Researcher: What surface does this minibinder cover on Regulator of ribonuclease activity A?

Target: MKYDTSDLCDIYHEEVNVVEPLFSNFGGRTSFGGKITTVKCFEDNGLLFDLLEENGLGRVLVVDGGGSVRRALINAELAELALKNEWEGIVVYGAVRQVDDLAELDIGIQAMAAIPVGAADEGVGESDIRVNFGGVTFFSGDHLYADNTGIILSEDPLDIE

Starting binder: VLFLVDDRERPNYRRVARRALRELGVASEELVREAYEAARQRPFADRDEAIDFGEEFLAERVQ

Modelled complex:
């Protein structure tokens, strides 16, 4: 599905919240959207492995990494897992690595920065909780739409033709 | 550093408050406005604390 966040904002401006422009797309899919699953984890990507092993069709993983850009939460292995399980994309309030590899995968990956240092894999964090970043509060089950212009959130799915 | 519910926070704060009311079975833009205005009167440690305040404010008024 190809989304245009500018058009969606023009049509649905009363129903959408616009995420602050802190992110860039590192993935090979420039337009993506879906029902979100939230996770909060700090410099530890163990829970991301567990979540991205699930069936991701029509889903976007929203990762509150606390805005830390000291260690990358998403690497090529996680992105390949997400693609294999049909995830639409990942939004990371944090950093990613192996960005040349990420760019080759047909998945959306919005993140704040790239850093070559990896995260711990101890499974510390919590999923399906309210997370806050970019001036927006995210709840699991909300709907996210992203392209290279930006990221928007709505409580209900938008009517997209 | 303290977190303030100011004009920049208004759209998101009101959205979250409206959601909290719906979960209580209520639709009221007046209560949404009141929760927002109450939150503006004081600082918080972060956005989560500000949201928790609003949820408690609303829960007390619909019981």
């Amino acid at each position: 599905m190809k989304y245009d966040t500018s058009d969606l904002c023009d049509i649905y401006h009363e129903e959408v919240n616009v995420v602050e422009p802190l992110f860039s797309n590192f993935g090979g899919r420039t337009s993506f959207g879906g029902k979100i699953t939230t996770v909060k984890c700090f410099e530890d990507n163990g829970l991301l492995f567990d979540l991205l092993e699930e069936n991701g069709l029509g889903r976007v993983l929203v990762v509150d990494g606390g805005g830390s850009v000291r260690r990358a939460l998403i690497n090529a292995e996680l992105a390949e897992l997400a693609l294999k399980n049909e995830w639409e994309g990942i939004v990371v309030y944090g950093a990613v690595r192996q960005v040349d590899d990420l760019a080759e995968l047909d998945i959306g990956i919005q993140a704040m920065a790239a850093i070559p240092v990896g995260a711990a894999d101890e499974g510390v964090g919590e999923s399906d909780i309210r997370v806050n970043f970019g001036g927006v509060t995210f709840f699991s089950g909300d709907h996210l739409y992203a392209d290279n212009t930006g990221i928007i959130l709505s409580e209900d799915p938008l009517d997209i033709e | 550093v303290l977190f303030l519910v100011d004009d920049r926070e208004r759209p998101n704060y009101r959205r979250v408050a409206r959601r909290a009311l719906r979960e209580l079975g209520v639709a009221s833009e007046e209560l949404v406005r009141e929760a927002y205005e109450a939150a503006r009167q004081r600082p918080f440690a972060d956005r989560d604390e500000a949201i928790d305040f609003g949820e408690e404010f609303l829960a007390e008024r619909v019981q």

Modeller: It covers a patch of strands and loops. The target's V136, T137 and F139 offer packing surface, N17 and N132 offer hydrogen bonds, and R130, D142 and E155 supply charge. The binder's first helix faces the acidic pair, and its third faces R130. All structures and outcomes here are computed, so they are plausible estimates rather than measurements.

Researcher: Call the best design so far the reference. What does D to N at binder position 48 do?

Modeller: The prediction is essentially unchanged, so the start remains the reference. This third-helix residue trades its salt bridge with target R130 for a hydrogen bond, keeping its other bonds to R130 and N132. A neutral amide seems an adequate substitute.

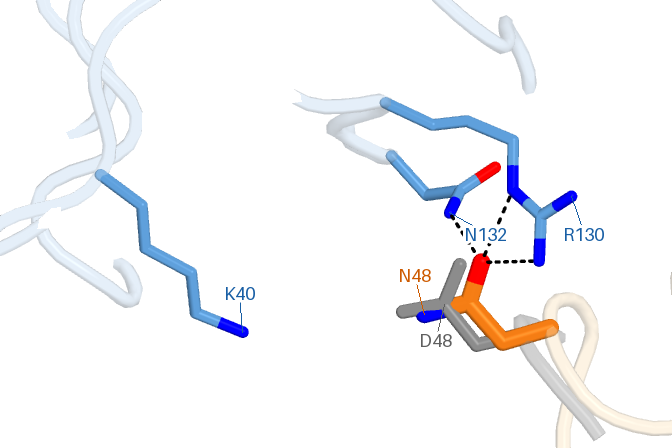
D to N at position 48, with the old side chain gray, the new one orange, and target K40, R130 and N132 blue. Each close-up shows one of several predicted models, with close polar atoms joined by dashes; only those that persist from model to model count as bonds in the text.

Researcher: And R to V at position 19, with D to P at 48?

Modeller: That comes out far behind in the prediction, with no reliable placement. R19 had rested against target F139 and paired with D142 and E155. Valine cannot form those salt bridges, and proline lacks D48's polar side chain, so either could be responsible.

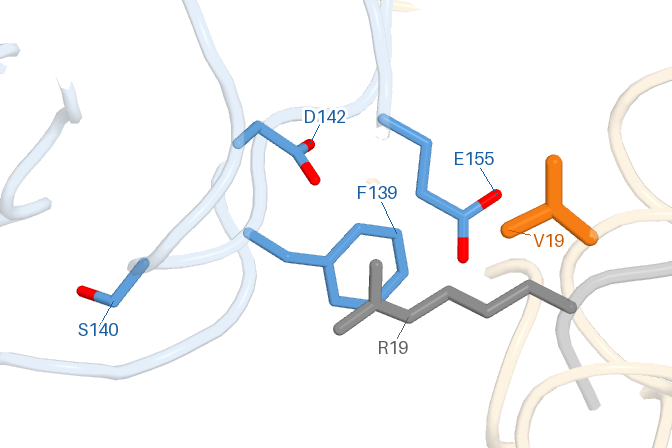
R to V at position 19, overlaid on the reference pose, with target F139, S140, D142 and E155.

Researcher: What about V to S at position 16?

Modeller: It is predicted to bind far worse, and its docking becomes uncertain. V16, in the first helix, sits against target T137 and F139. Serine is probably too small and polar for that spot.

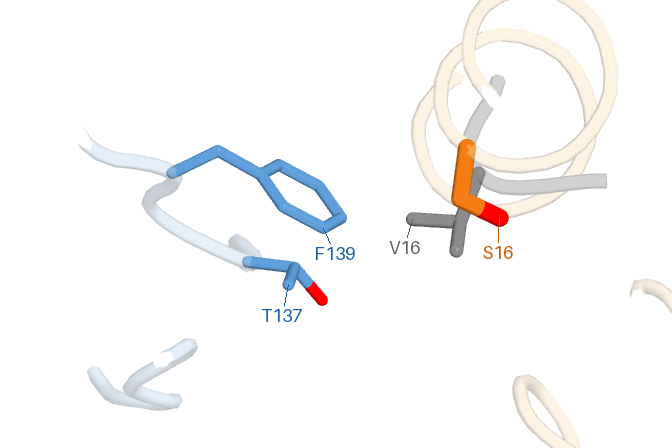
V to S at position 16, beside target T137 and F139.

Researcher: R to W at position 15, with R to V at both 22 and 47?

Modeller: The modelled interaction gets much weaker, with no clear binding arrangement. R15 had hydrogen-bonded to target N17 and the T137 backbone, R22 paired with target E155, and R47 lay against target N132 and G135. Hydrophobic replacements plausibly forfeit the polar links, but their effects cannot be separated.

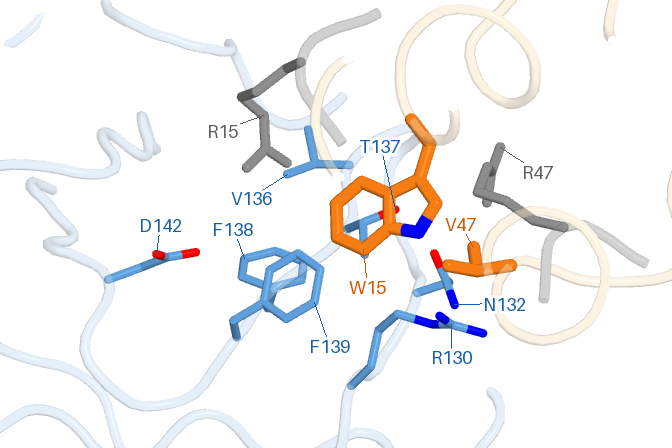
R to W at position 15 and R to V at 47, overlaid on the reference pose near target N132, T137 and D142.

Researcher: D to E at position 7?

Modeller: This comes out ahead in the prediction and becomes the reference. Neither side chain at this first-helix position touches the target consistently, so the contacts do not explain the gain.

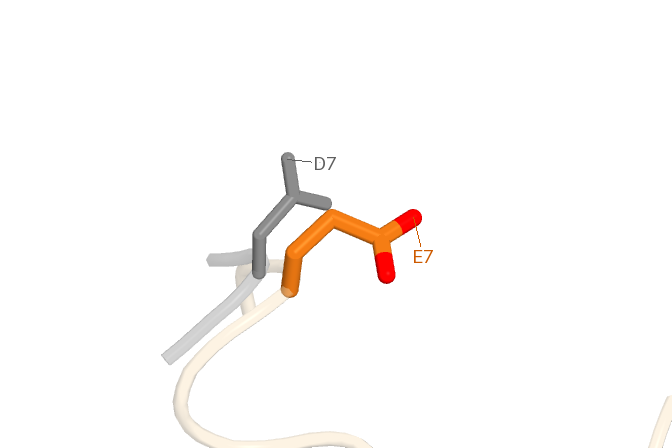
D to E at position 7, with no target residue close enough to draw.

Researcher: Next, R to D at position 15, R to P at 19 and R to A at 22?

Modeller: Predicted binding is far worse, and no dependable pose emerges. In the reference, these arginines form salt bridges with target D142 and E155. Aspartate may be repelled there, while proline may also distort the helix.

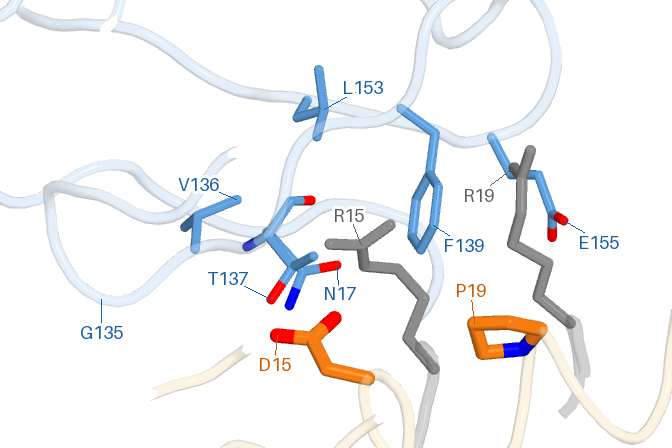
R to D at position 15 and R to P at 19, overlaid on the reference pose near target N17, F139 and E155.

Researcher: N to S at position 12, R to E at 15 and D to P at 52?

Modeller: The design falls far behind in the prediction and cannot be placed with confidence. N12 had hydrogen-bonded to both backbone and side chain of target T137, and D52 paired with target R130. Serine's shorter reach, the reversed charge near target D142 and a proline in the third helix could each contribute.

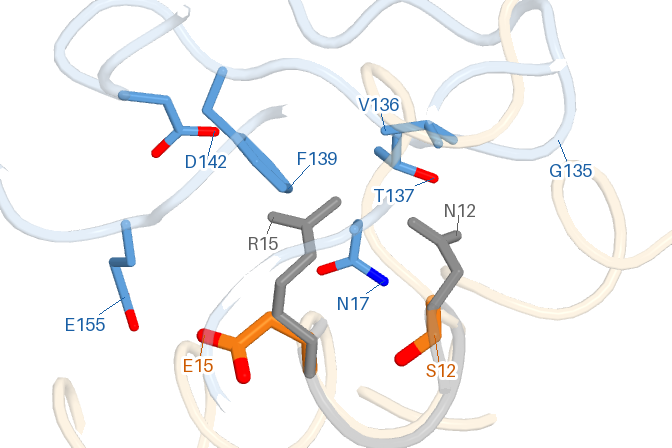
N to S at position 12 and R to E at 15, overlaid on the reference pose near target N17, T137 and D142.

Researcher: V to E at position 16?

Modeller: The modelled interaction weakens sharply, leaving the pose unresolved. Glutamate would put a charge where valine met target T137 and F139. Together with the serine result, this suggests the site needs nonpolar packing.

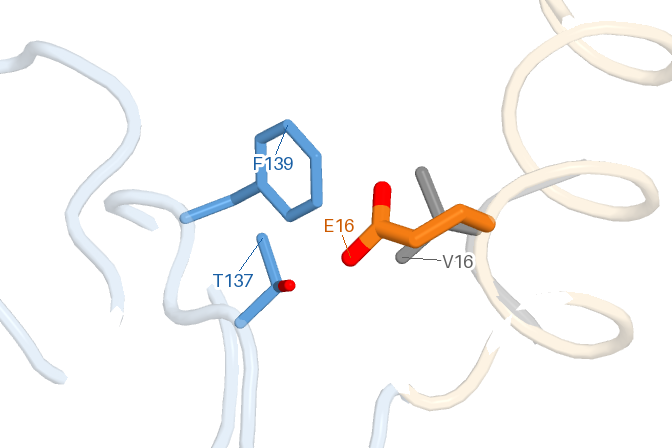
V to E at position 16, overlaid on the reference pose, with target T137 and F139.

Researcher: E to W at position 9, with D to N at 48?

Modeller: The pair is predicted to bind better, and both mutations join the reference. E9 had no lasting contact, whereas W9, in the first helix, lies against target G135, where the absent side chain may leave room for a ring. N48 replaces the salt bridge to target R130 with packing and additional hydrogen bonding. Elsewhere, R19 gains packing with target E155 and R47 leaves target G135. N48 alone made little difference earlier, which hints at a role for tryptophan, but W9 is not isolated here.

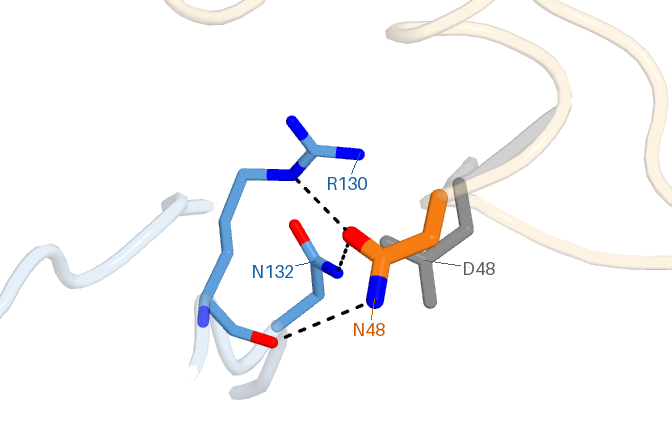
D to N at position 48, beside target R130 and N132.

Researcher: R to L at position 14, E to R at 34 and I to L at 51?

Modeller: The modelled interaction gets stronger, making this the reference. Positions 14 and 34, in the first and second helices, make no persistent target contact before or after. L51 rests against target R130 and T137, as isoleucine did. The contacts leave the improvement unexplained.

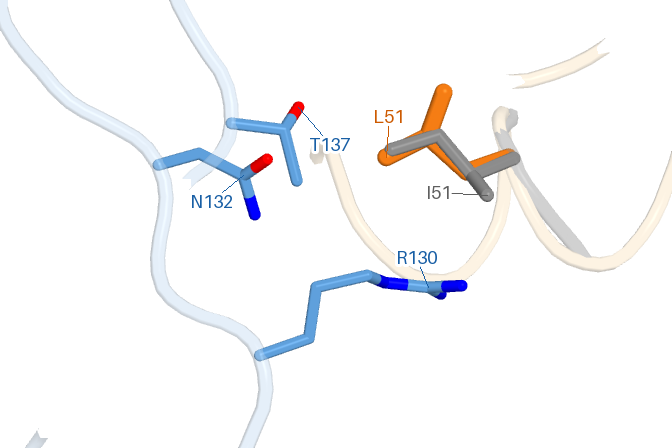
I to L at position 51, with target R130, N132 and T137.

Researcher: R to K at position 19?

Modeller: It is predicted to bind worse. Lysine still meets target F139 and pairs with E155, but loses the D142 salt bridge and the packing against E155. Arginine's broad, forked tip seems better able to span both acids.

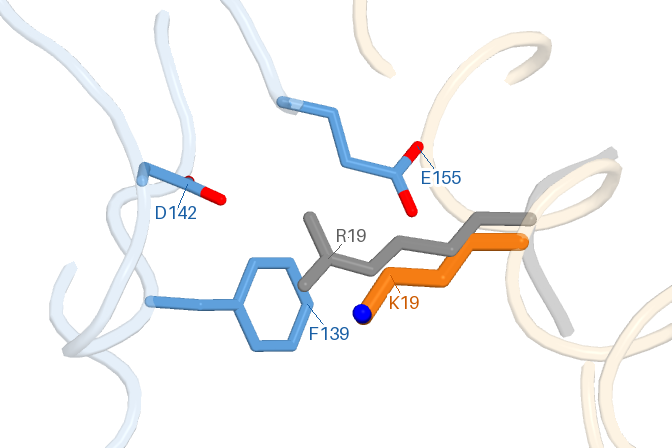
R to K at position 19, with target F139, D142 and E155.

Researcher: R to N at position 15, R to H at 22 and N to Y at 48?

Modeller: That lands far behind in the prediction, without a trustworthy pose. The shorter replacements for arginine may not reach target N17, T137 and E155, and tyrosine may crowd the site where N48 bonded to target R130 and N132.

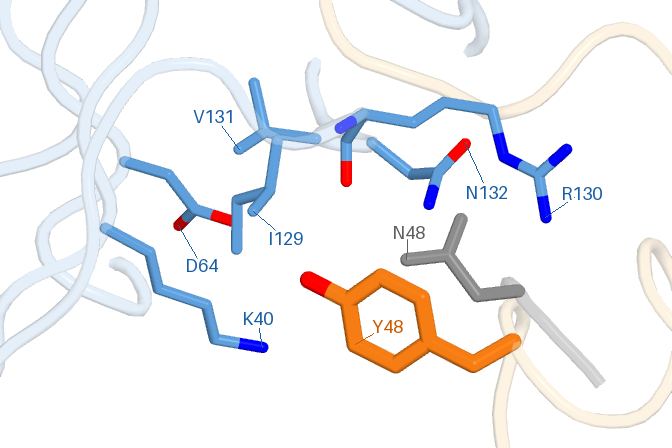
N to Y at position 48, overlaid on the reference pose near target R130, V131 and N132.

Researcher: N to Q at position 12, with N to D at 48?

Modeller: Modelled binding becomes much weaker. Q12 reaches target N17 and retains V136 and the T137 backbone, but loses G135 and the bond to T137's side chain. D48 regains its salt bridge with target R130 but gives up packing and hydrogen bonding there. R19 also parts from target E155, and L51 from target T137, suggesting a wider shift.

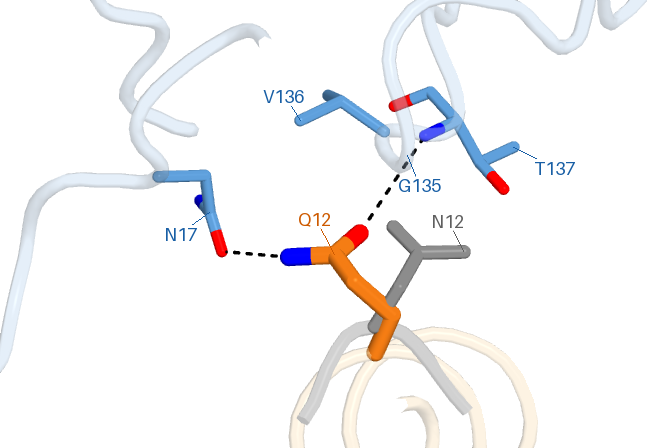
N to Q at position 12, with target N17, G135, V136 and T137.

Researcher: L to R at position 51?

Modeller: It is predicted to bind far worse, with no settled placement. Leucine lay against target R130 and T137, so arginine probably spoils that packing and brings two positive charges together.

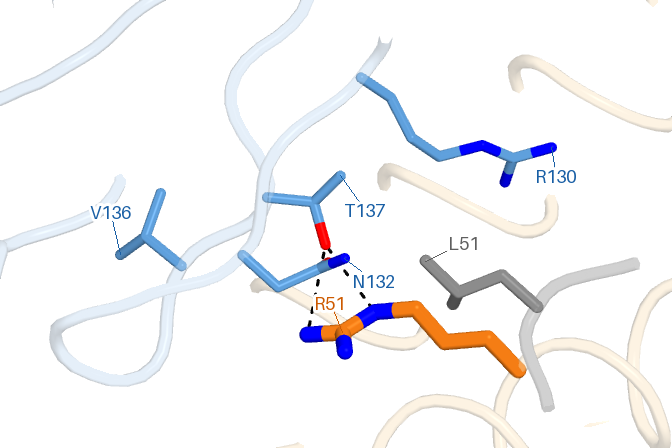
L to R at position 51, with target R130, N132, V136 and T137.

Researcher: N to T at position 48?

Modeller: This comes out far behind in the prediction. Threonine only grazes target R130 and N132, and a salt bridge gained between R15 and target D142 does not compensate. The short, branched side chain apparently cannot reproduce asparagine's hydrogen bonds.

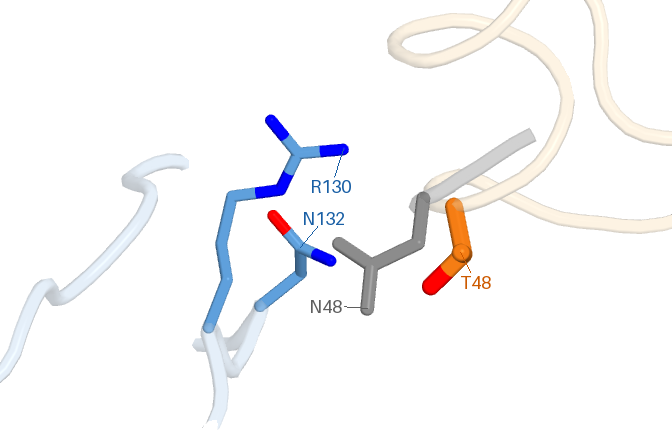
N to T at position 48, beside target R130 and N132.

Researcher: V to P at position 32, N to D at 48 and L to I at 51?

Modeller: The modelled interaction gets weaker. D48 pairs with target R130 and bonds to N132, but the backbone bonds and packing with R130 disappear. I51 keeps leucine's partners. Position 32 has no regular target contact either way, though proline could disturb the second helix.

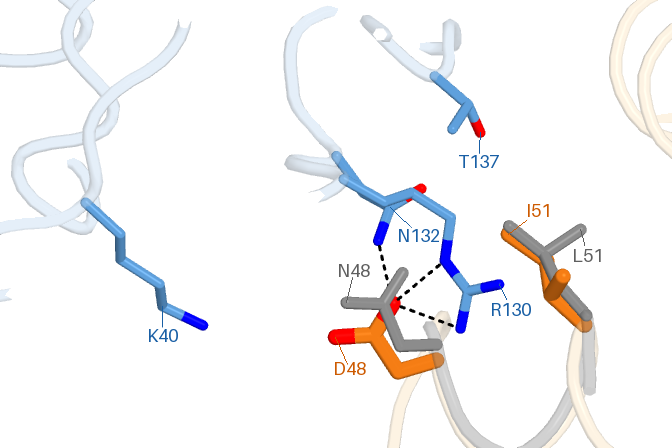
N to D at position 48 and L to I at 51, with target K40, R130, N132 and T137.

Researcher: R to P at position 22, with N to S at 48?

Modeller: Predicted binding drops steeply. Proline loses the salt bridge to target E155, while serine keeps some hydrogen bonding to target R130 but misses N132. Both contacting helices lose links, so either mutation may matter.

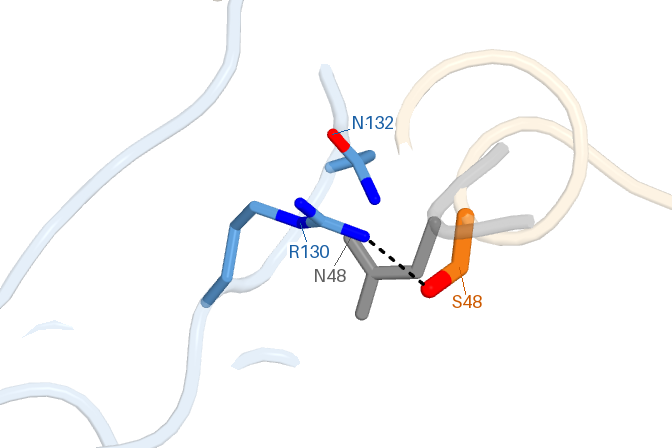
N to S at position 48, beside target R130 and N132.

Researcher: R to K at position 22, with N to H at 48?

Modeller: The design is predicted to bind much worse. Histidine preserves most of N48's contacts, except the bond to the backbone of target R130. K22 scarcely reaches target E155, and R19 loses its salt bridge there too, so keeping the positive charge may not be enough.

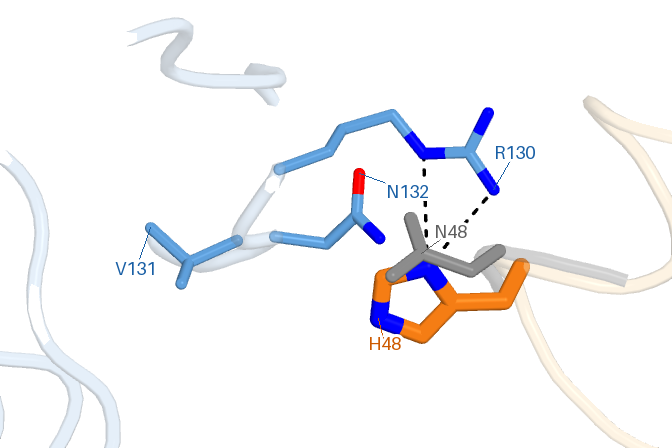
N to H at position 48, with target R130, V131 and N132.

Researcher: Which design is best overall?

Modeller: The one carrying D to E at position 7, E to W at 9, R to L at 14, E to R at 34, D to N at 48 and I to L at 51. It comes out far ahead of the start in the prediction, with a confidently modelled interface.

Final binder: VLFLVDERWRPNYLRVARRALRELGVASEELVRRAYEAARQRPFADRNEALDFGEEFLAERVQ

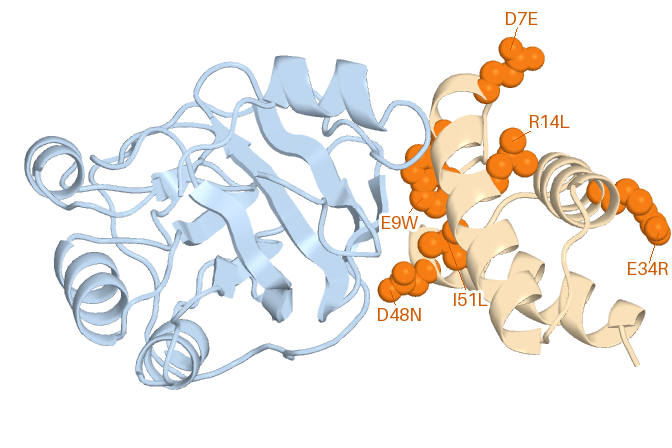
The final complex, with the target pale blue, the binder pale orange and side chains that differ from the start as orange spheres.

Researcher: So what does this target want from a binder?

Modeller: The predictions favor nonpolar packing ringed by well-fitted polar groups. On the first helix, that means valine at 16 against target T137 and F139, asparagine at 12 bonding to target T137, and possibly tryptophan at 9 over target G135. Arginines at 15, 19 and 22 reach target N17, D142 and E155.

On the third helix, they favor surrounding target R130 with asparagine at 48, an aliphatic residue such as leucine at 51, and the retained acids at 52 and 55. They disfavor polar residues at 16, lysine at 19, threonine at 48 and arginine at 51. Helix prolines and glutamine at 12 also look risky, although they appear only alongside other mutations.